Sequence edits to a minibinder against an oomycete W2 domain-containing protein

The binder covered a mostly helical surface of a W2 domain-containing protein from Oomycota, where methionine, leucine and aromatic side chains formed a hydrophobic patch bordered by acidic residues.

Target sequence: MQEVLASGKKGDALAAVAKDVFAKLGRPSGAVVVEAVTAAAEDVAKASANWIALTAYGELLKLALEGTDKMNQLKALYALQVFLNDHDFPKGLLEKCFMALYSLDIVEDAAFFEYKYDVDSDVPGRMKAIIQTSTWLTWLETPEDESDEEDDE

Starting binder, with 69 residues and two helices: MEEKSEEEIEEELKEEEKENLYYIMELFVEKRIKRFAKKNKGLDPKEFDKKLKKLLRRMMKLFIRFLNQ

The two are predicted to dock like this:
């Protein structure tokens, strides 16, 4: 991962470099990818979800995570949780990142459900993470044909 | 190009965040509407419209939450 990120490229160019490296060395775990990208983009990643944009690191994240096993995607979500816990857990930021990861098809809903219901998790920051993301995770889980009108604040 | 004050840099970063958030919301809407239409294919048109309006209201409430942060 570090050699891919050291290229200084972004977007599609970064994904092209990563594709070659992954083909030769194997695809890294979801935790390794997120750890490396958030380290490389630390200032942006601790302040916003902009590091996930396709023109930034989103194409790389997609190459590494899209279509992989939901447990691999779960590892990526926990690496992000740990990163934000180490950076004062900015209000609302993890929830924004989750929305970006979902909307860009990087992480699928099955992985978010595994994350929500992993009640025995001792990964640092778990309580802050669930409190912050609970509204979005519940929204994602609620089927349109079975949903009630709920007036949550 | 002029050198930017710290205050101007912060405003530009906030604007970039807002633009990225709008783009992400657009993708989210597209994804959920496509999923909704596929799941409810063949549903009575009156029921389809009722459920679609409910989905749109739920997405609007969600987006207001994100825009106010």
């Amino acid at each position: 991962m570090q050699e891919v990120l050291a290229s200084g490229k972004k977007g599609d160019a970064l994904a092209a470099v990563a594709k070659d490296v992954f083909a030769k060395l194997g695809r890294p775990s979801g935790a390794v990818v997120v750890e490396a990208v958030t380290a490389a983009a630390e200032d942006v990643a601790k302040a916003s979800a902009n590091w996930i944009a396709l023109t930034a690191y989103g194409e790389l994240l997609k190459l590494a995570l899209e279509g992989t096993d939901k447990m691999n995607q779960l590892k990526a979500l926990y690496a992000l949780q740990v990163f934000l816990n180490d950076h004062d857990f900015p209000k609302g930021l993890l929830e924004k990142c989750f929305m970006a990861l979902y909307s860009l098809d990087i992480v699928e809903d099955a992985a978010f459900f595994e994350y929500k219901y992993d009640v025995d998790s001792d990964v640092p920051g778990r309580m802050k993470a669930i409190i912050q993301t609970s509204t979005w995770l519940t929204w994602l889980e609620t089927p349109e044909d079975e949903s009630d009108e709920e007036d949550d604040e | 190009m002029e050198e930017k004050s710290e205050e101007e840099i912060e405003e530009e970063l906030k604007e970039e965040e807002k633009e990225n958030l709008y783009y992400i919301m657009e993708l989210f809407v597209e994804k959920r509407i496509k999923r909704f239409a596929k799941k409810n294919k063949g549903l009575d048109p009156k029921e389809f419209d009722k459920k679609l309006k409910k989905l749109l209201r739920r997405m609007m409430k969600l987006f207001i939450r994100f825009l106010n942060q």

All structures and effects on binding were computed rather than measured. Each trial edited the baseline, meaning the best binder up to that point.

Trial 1 introduced K31D/L62K/Q69I. Binder K31 had contacted target Y102 and D105, L62 had rested on target W136 and W139, and Q69 had only grazed the surface. The binder carrying these edits was predicted to fall far short of the baseline. It could not be placed reliably on the target. Like-charge repulsion at position 31 and a buried charge at 62 were plausible causes.

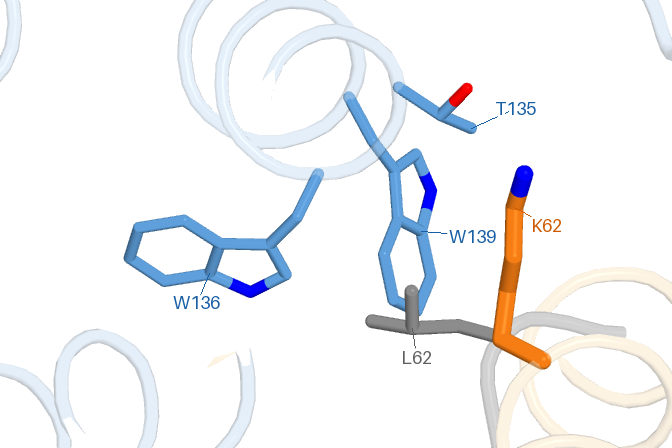
Binder L62K near target T135, W136 and W139, with the old side chain gray, the new one orange and target residues blue. The close-ups each come from a single predicted structure, whose polar contacts are dashed; the text counts only contacts that most of the models share.

In trial 2, L27A/K61E/F63N replaced side chains lying on target L104 (L27) and M99 (F63), along with the unengaged K61. Predicted affinity was about unchanged, and the baseline stood. A27 met target S103 and N63 only brushed M99, suggesting that neither original hydrophobic contact was essential.

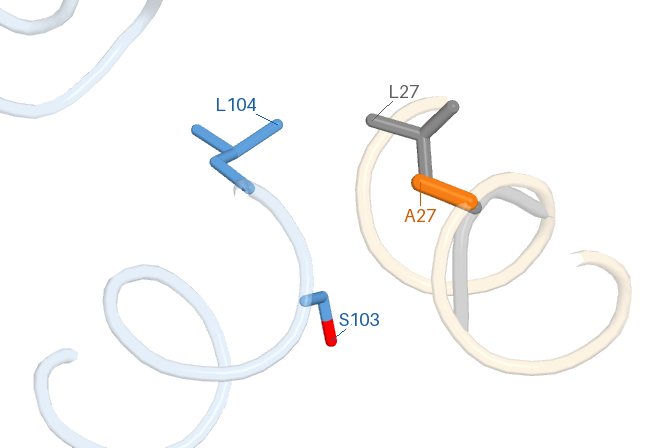
Binder L27A beside target S103 and L104.

Trial 3 tested N20F/K51N. N20, in the first helix, had hydrogen-bonded to target N50, while K51, in the second, had touched target D145. The model expected binding to rise, and this design became the baseline. F20 spread across target A49, N50, A53 and A100, whereas N51 largely withdrew from D145. The ring's coverage of small nonpolar side chains offered a likely explanation, although neither edit was tested alone.

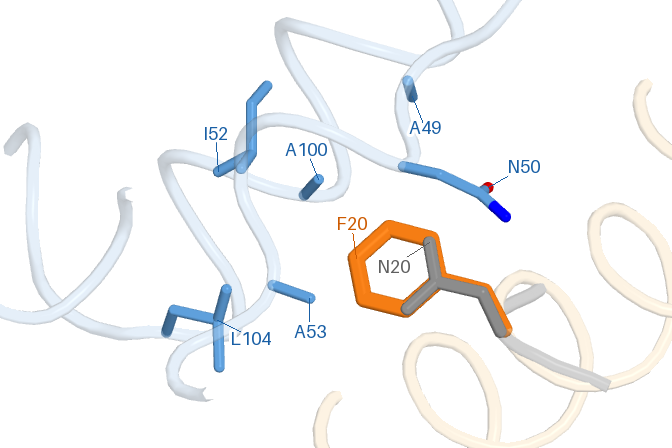
Binder N20F among target A49, N50, A53 and A100.

Trial 4 made K50R/M59I in the second helix, where K50 had paired with target D151 and M59 had contacted target W139. Modeling suggested that the binder retained about the same affinity, and the edits were not kept. R50 also reached target E153 and I59 stayed on W139. An extra salt bridge to the acidic tail apparently added little.

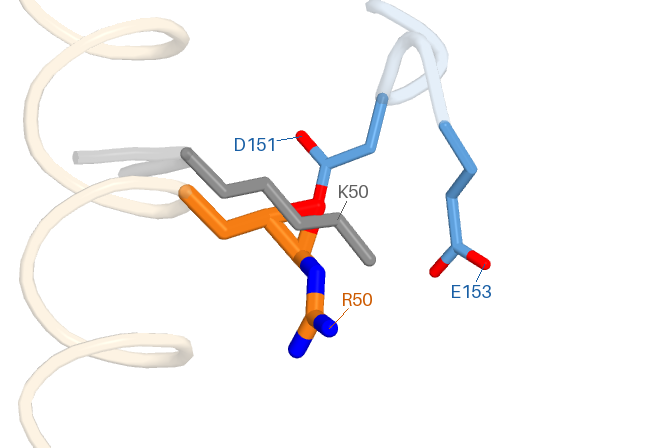
Binder K50R with target D151 and E153.

Trial 5 combined E16T/R58L. E16 had made a backbone hydrogen bond with target N50, and R58 had bonded to the backbone of target W139 and T142. Following these edits, the binder was predicted to bind far less tightly. T16 scarcely reached target N50, and L58 touched W139 without hydrogen bonding. Leucine lacks arginine's side-chain donors, which may have loosened this end of the interface.

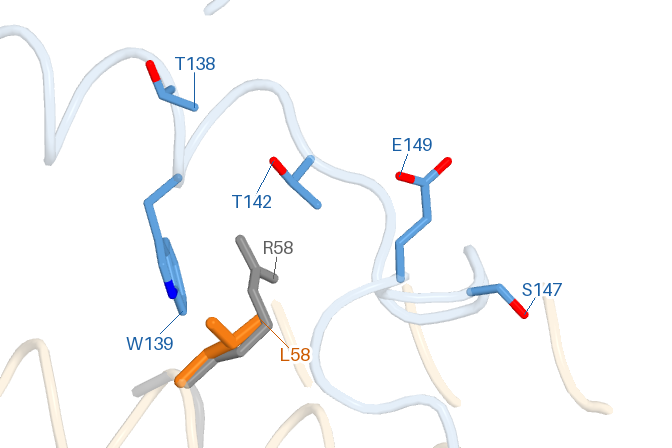
Binder R58L near target W139, T142 and E149.

In trial 6, L55F/F66H altered the second helix. L55 had contacted target W139 and E144, and F66 had covered target E95, K96, M99 and W136. This variant underperformed the baseline in predicted binding. F55 kept only target E144, and H66 only E95 and M99. Polar histidine may have suited this partly hydrophobic site poorly, though position 55 also lost its tryptophan contact.

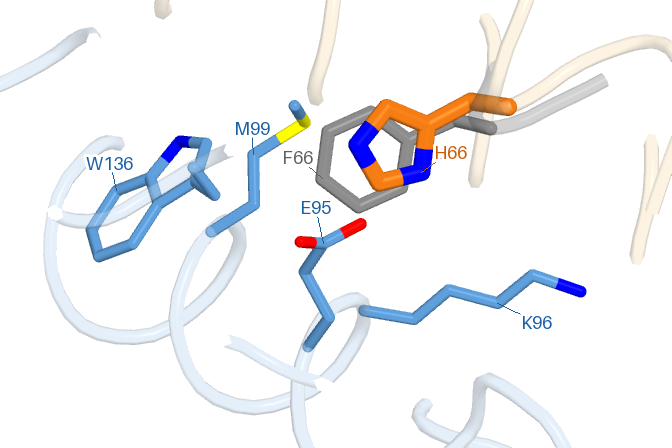
Binder F66H with target E95, K96, M99 and W136.

Trial 7 introduced F20Y/R35E/K50I. F20 had occupied the patch around target A53, while R35 and K50 had formed salt bridges with target D109 and D151, respectively. The prediction flagged a possible affinity loss. Both bridges disappeared, and Y20 bonded to the backbone of target A53 but left A100. Placing glutamate near an acidic border may have contributed.

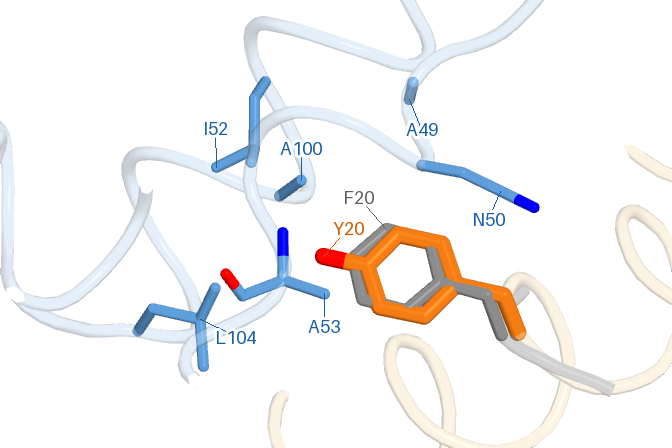
Binder F20Y near target A49, N50, A53 and A100.

Trial 8 tested K31Y/L62M. K31 had bonded to the backbone of target Y102 and paired with D105, and L62 had lain against target W136 and W139. The model expected binding to fall sharply. M62 preserved both tryptophan contacts, but Y31 merely leaned on target Y102. This pointed to the loss of lysine's polar interactions, without excluding a poorer fit of methionine.

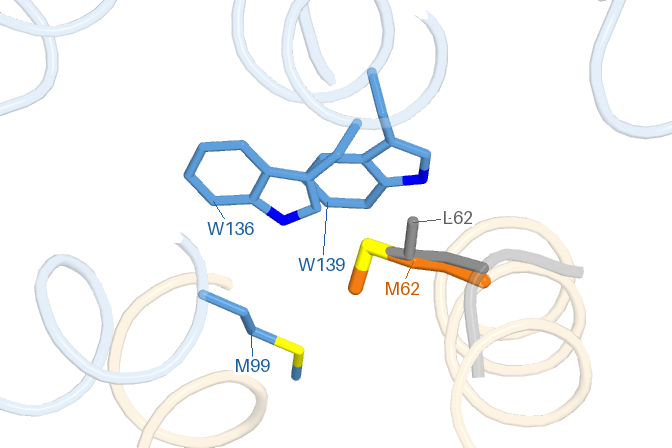
Binder L62M beside target M99, W136 and W139.

Trial 9 made F20Y/R32H. F20 had covered the target's alanine-rich patch, and R32 had contacted target Y102 and W139 and paired with E144. Modeling suggested that the binder lost affinity. H32 kept the aromatic contacts and a hydrogen bond to target Y102, but not the salt bridge. Y20 retained its packing and again bonded to target A53. Either the lost charge or the cost of burying a hydroxyl could have been responsible.

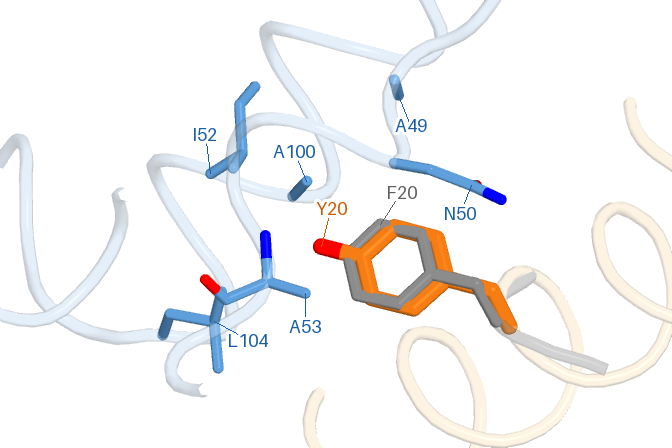
Binder F20Y with target A49, N50, A53 and A100.

In trial 10, I24V/Q69K changed an isoleucine seated on target M99, A100 and L104 and a terminal glutamine hydrogen-bonded to target E95. The resulting binder was expected to bind less tightly. V24 no longer reached target L104, while K69 formed a salt bridge with E95. The shorter valine may have underfilled the hydrophobic patch.

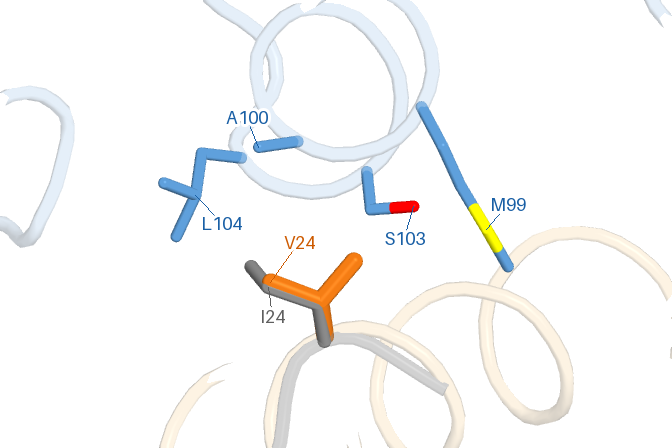
Binder I24V against target M99, A100 and L104.

Trial 11 combined R58W/F63L, replacing the arginine bonded to the backbone of target W139 and T142 and the ring on target M99. With these edits, predicted binding was far below the baseline. W58 retained only packing against target W139, and L63 hardly met M99. Since position 63 had tolerated asparagine, the missing arginine bonds were the likelier cause.

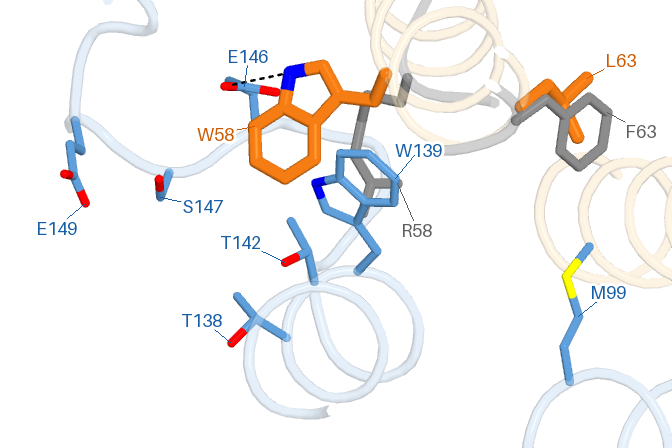
Binder R58W/F63L near target M99, W139 and T142.

Trial 12 introduced E17A/F66M. E17 had touched target S48 and paired with K96, and F66 had lain across target E95, K96, M99 and W136. The calculation signaled a possible affinity gain, and both edits were carried forward. A17 made little contact, M66 kept all its partners except target W136, and binder M25 returned to target M99. The contacts did not clearly explain the gain.

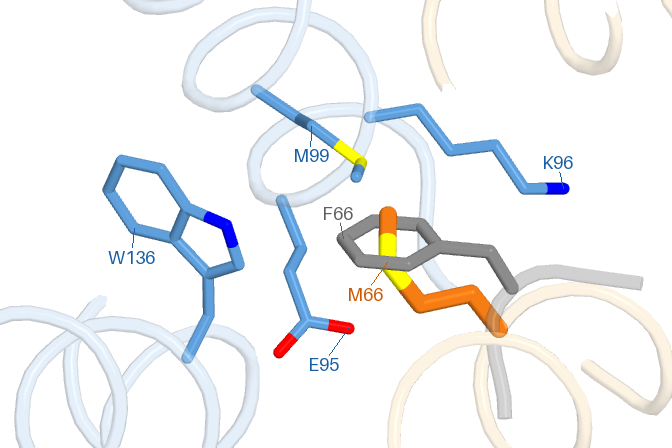
Binder F66M among target E95, K96, M99 and W136.

Trial 13 tested E47N/L62G/R65Y. E47 had no lasting partner, L62 had covered target W136 and W139, and R65 had paired with target E95 and touched T135. Binding was expected to drop steeply. N47 remained unengaged, G62 and Y65 barely reached the target, and binder R32 lost its hold on target Y102. Glycine removes the side chain and destabilizes helices, so it probably disturbed the packing around the tryptophans.

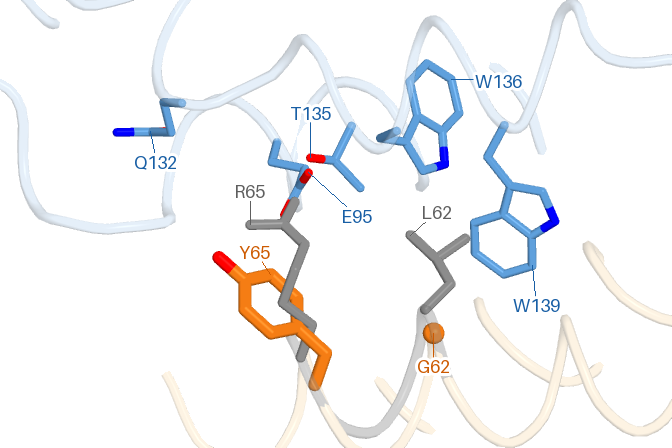
Binder L62G/R65Y near target E95, T135, W136 and W139.

In trial 14, I24L/E47Q altered the residue on target M99, A100 and L104, together with the unengaged E47. Modeling indicated that affinity held, and the baseline was retained. L24 left target M99 but kept A100 and L104 and made a backbone hydrogen bond with S103, while Q47 stayed free. An aliphatic side chain of equal size appeared acceptable here.

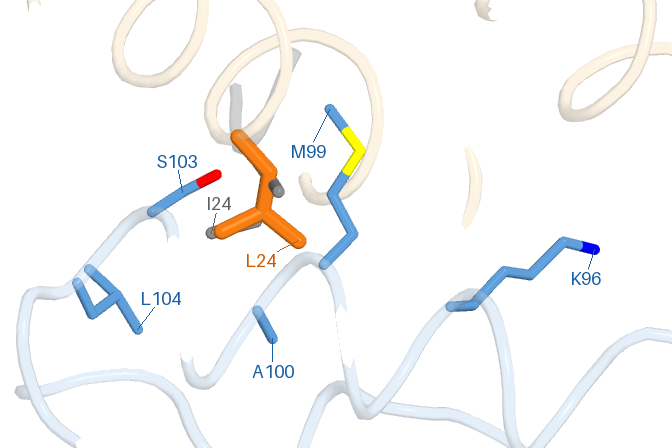
Binder I24L with target M99, A100, S103 and L104.

Trial 15 made Y22I/K54R/R65Y. Y22 and K54 had made little or no contact, whereas R65 had engaged target E95 and T135. Following these edits, the binder was predicted to bind more tightly, and it became the baseline. Y65 hydrogen-bonded to target E95 and lay against both E95 and T135, while binder F28 and M66 reached target W136. I22 and R54 remained peripheral. Tyrosine may have fitted well with binder L62 intact, although its contribution was not isolated.

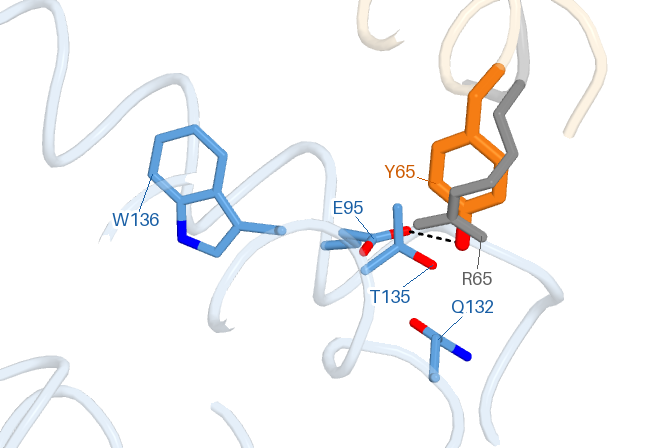
Binder R65Y beside target E95, Q132, T135 and W136.

Trial 16 introduced E6P/I64E, one edit in each helix, at positions without persistent target contacts. This binder roughly matched the baseline in predicted binding and was not adopted. Neither new residue engaged the target, which probably explained the tolerance, although binder F28 and M66 slipped off target W136.

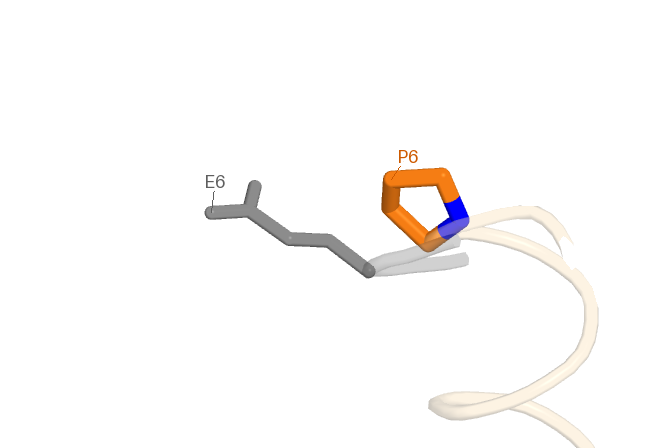
Binder E6P, with no target residue close enough to be drawn.

Trial 17 combined I24W/R32V/E47Y. I24 had sat on target M99, A100 and L104, R32 had engaged target Y102 and W139, and E47 had been free. The prediction flagged a large affinity loss. W24 reached toward target N50, I52 and A53, while binder F20 lost target A53 and A100. V32 kept only target W139, and Y47 found no partner. Crowding of F20 and loss of the arginine's hydrogen bond were both plausible causes.

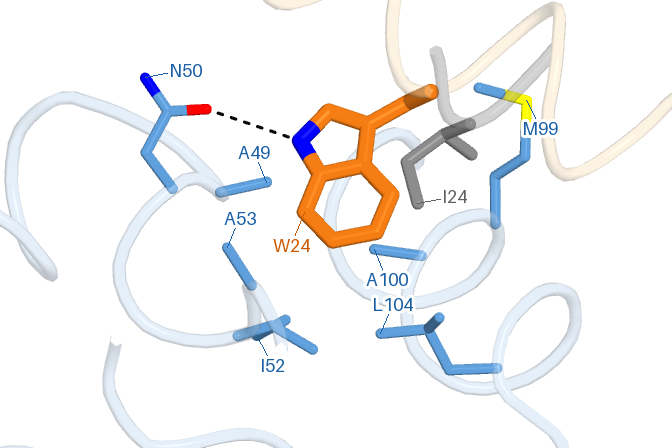
Binder I24W among target N50, I52, A53, A100 and L104.

Trial 18 tested F36K/Y65N. F36 had skimmed target D145, and Y65 had contacted target E95 and T135. The model expected binding to fall substantially. K36 bonded to the backbone of target E144, but N65 lost steady contact and binder R58 lost a hydrogen bond to target W139. Asparagine was probably too short to replace the tyrosine.

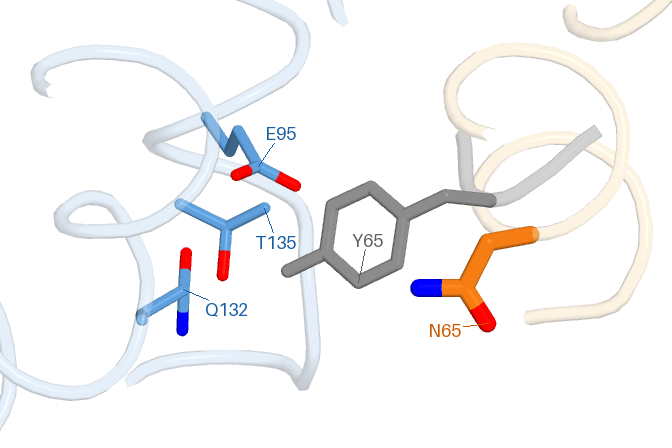
Binder Y65N near target E95, Q132 and T135.

In trial 19, R35K/F48Y changed the partner of target D109 and a phenylalanine outside the interface. Modeling suggested that affinity was preserved, and the baseline stood. K35 kept the salt bridge and Y48 remained unengaged, implying that either positive side chain could serve at position 35.

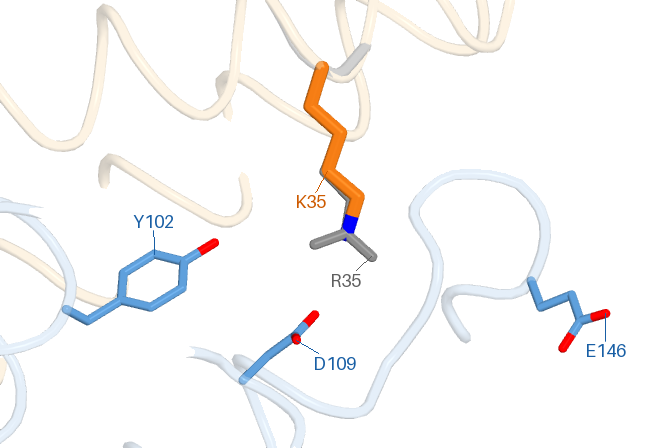
Binder R35K with target Y102, D109 and E146.

The best design was that of trial 15, which carried E17A/F20 in place of the starting E17 and N20, together with Y22I/K51N/K54R/R65Y/F66M. Its predicted binding was far better than that of the starting binder, and its interface was modeled with confidence.

Final sequence: MEEKSEEEIEEELKEEAKEFLIYIMELFVEKRIKRFAKKNKGLDPKEFDKNLKRLLRRMMKLFIYMLNQ

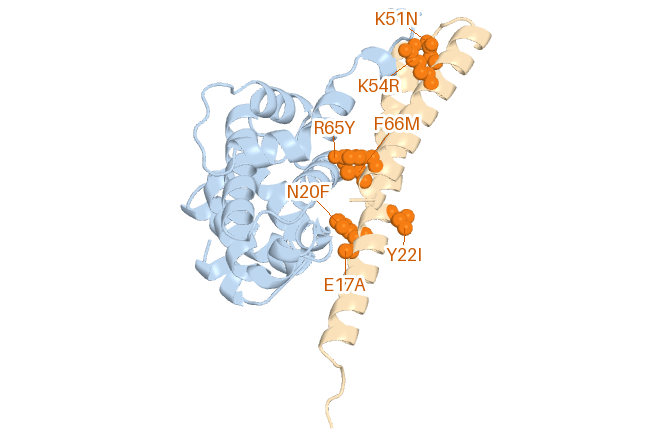
The final complex, with the target pale blue, the binder pale orange and side chains that differ from the start as orange spheres.

Because edits were made in groups, preferences at individual positions remained inferences. The predictions favored nonpolar coverage of the target's hydrophobic patch: phenylalanine at binder position 20 over target A49, A53 and A100, isoleucine or leucine at 24 against target L104, leucine at 62 on target W136 and W139, and methionine at 66 beside target M99. Binder F28 lay centrally but was never varied. Around this core, the favored binder had K31 facing target D105, R32 on target Y102, a positive residue at 35 for target D109, R58 bonded to the backbone of target W139, and Y65 against target E95 and T135.

Binder positions 27 and 63 tolerated smaller side chains. The predictions disfavored designs that removed the positive side chains at 31, 32, 35 or 58, shrank or greatly enlarged residue 24, replaced L62, or placed tyrosine at 20, asparagine at 65 or histidine at 66.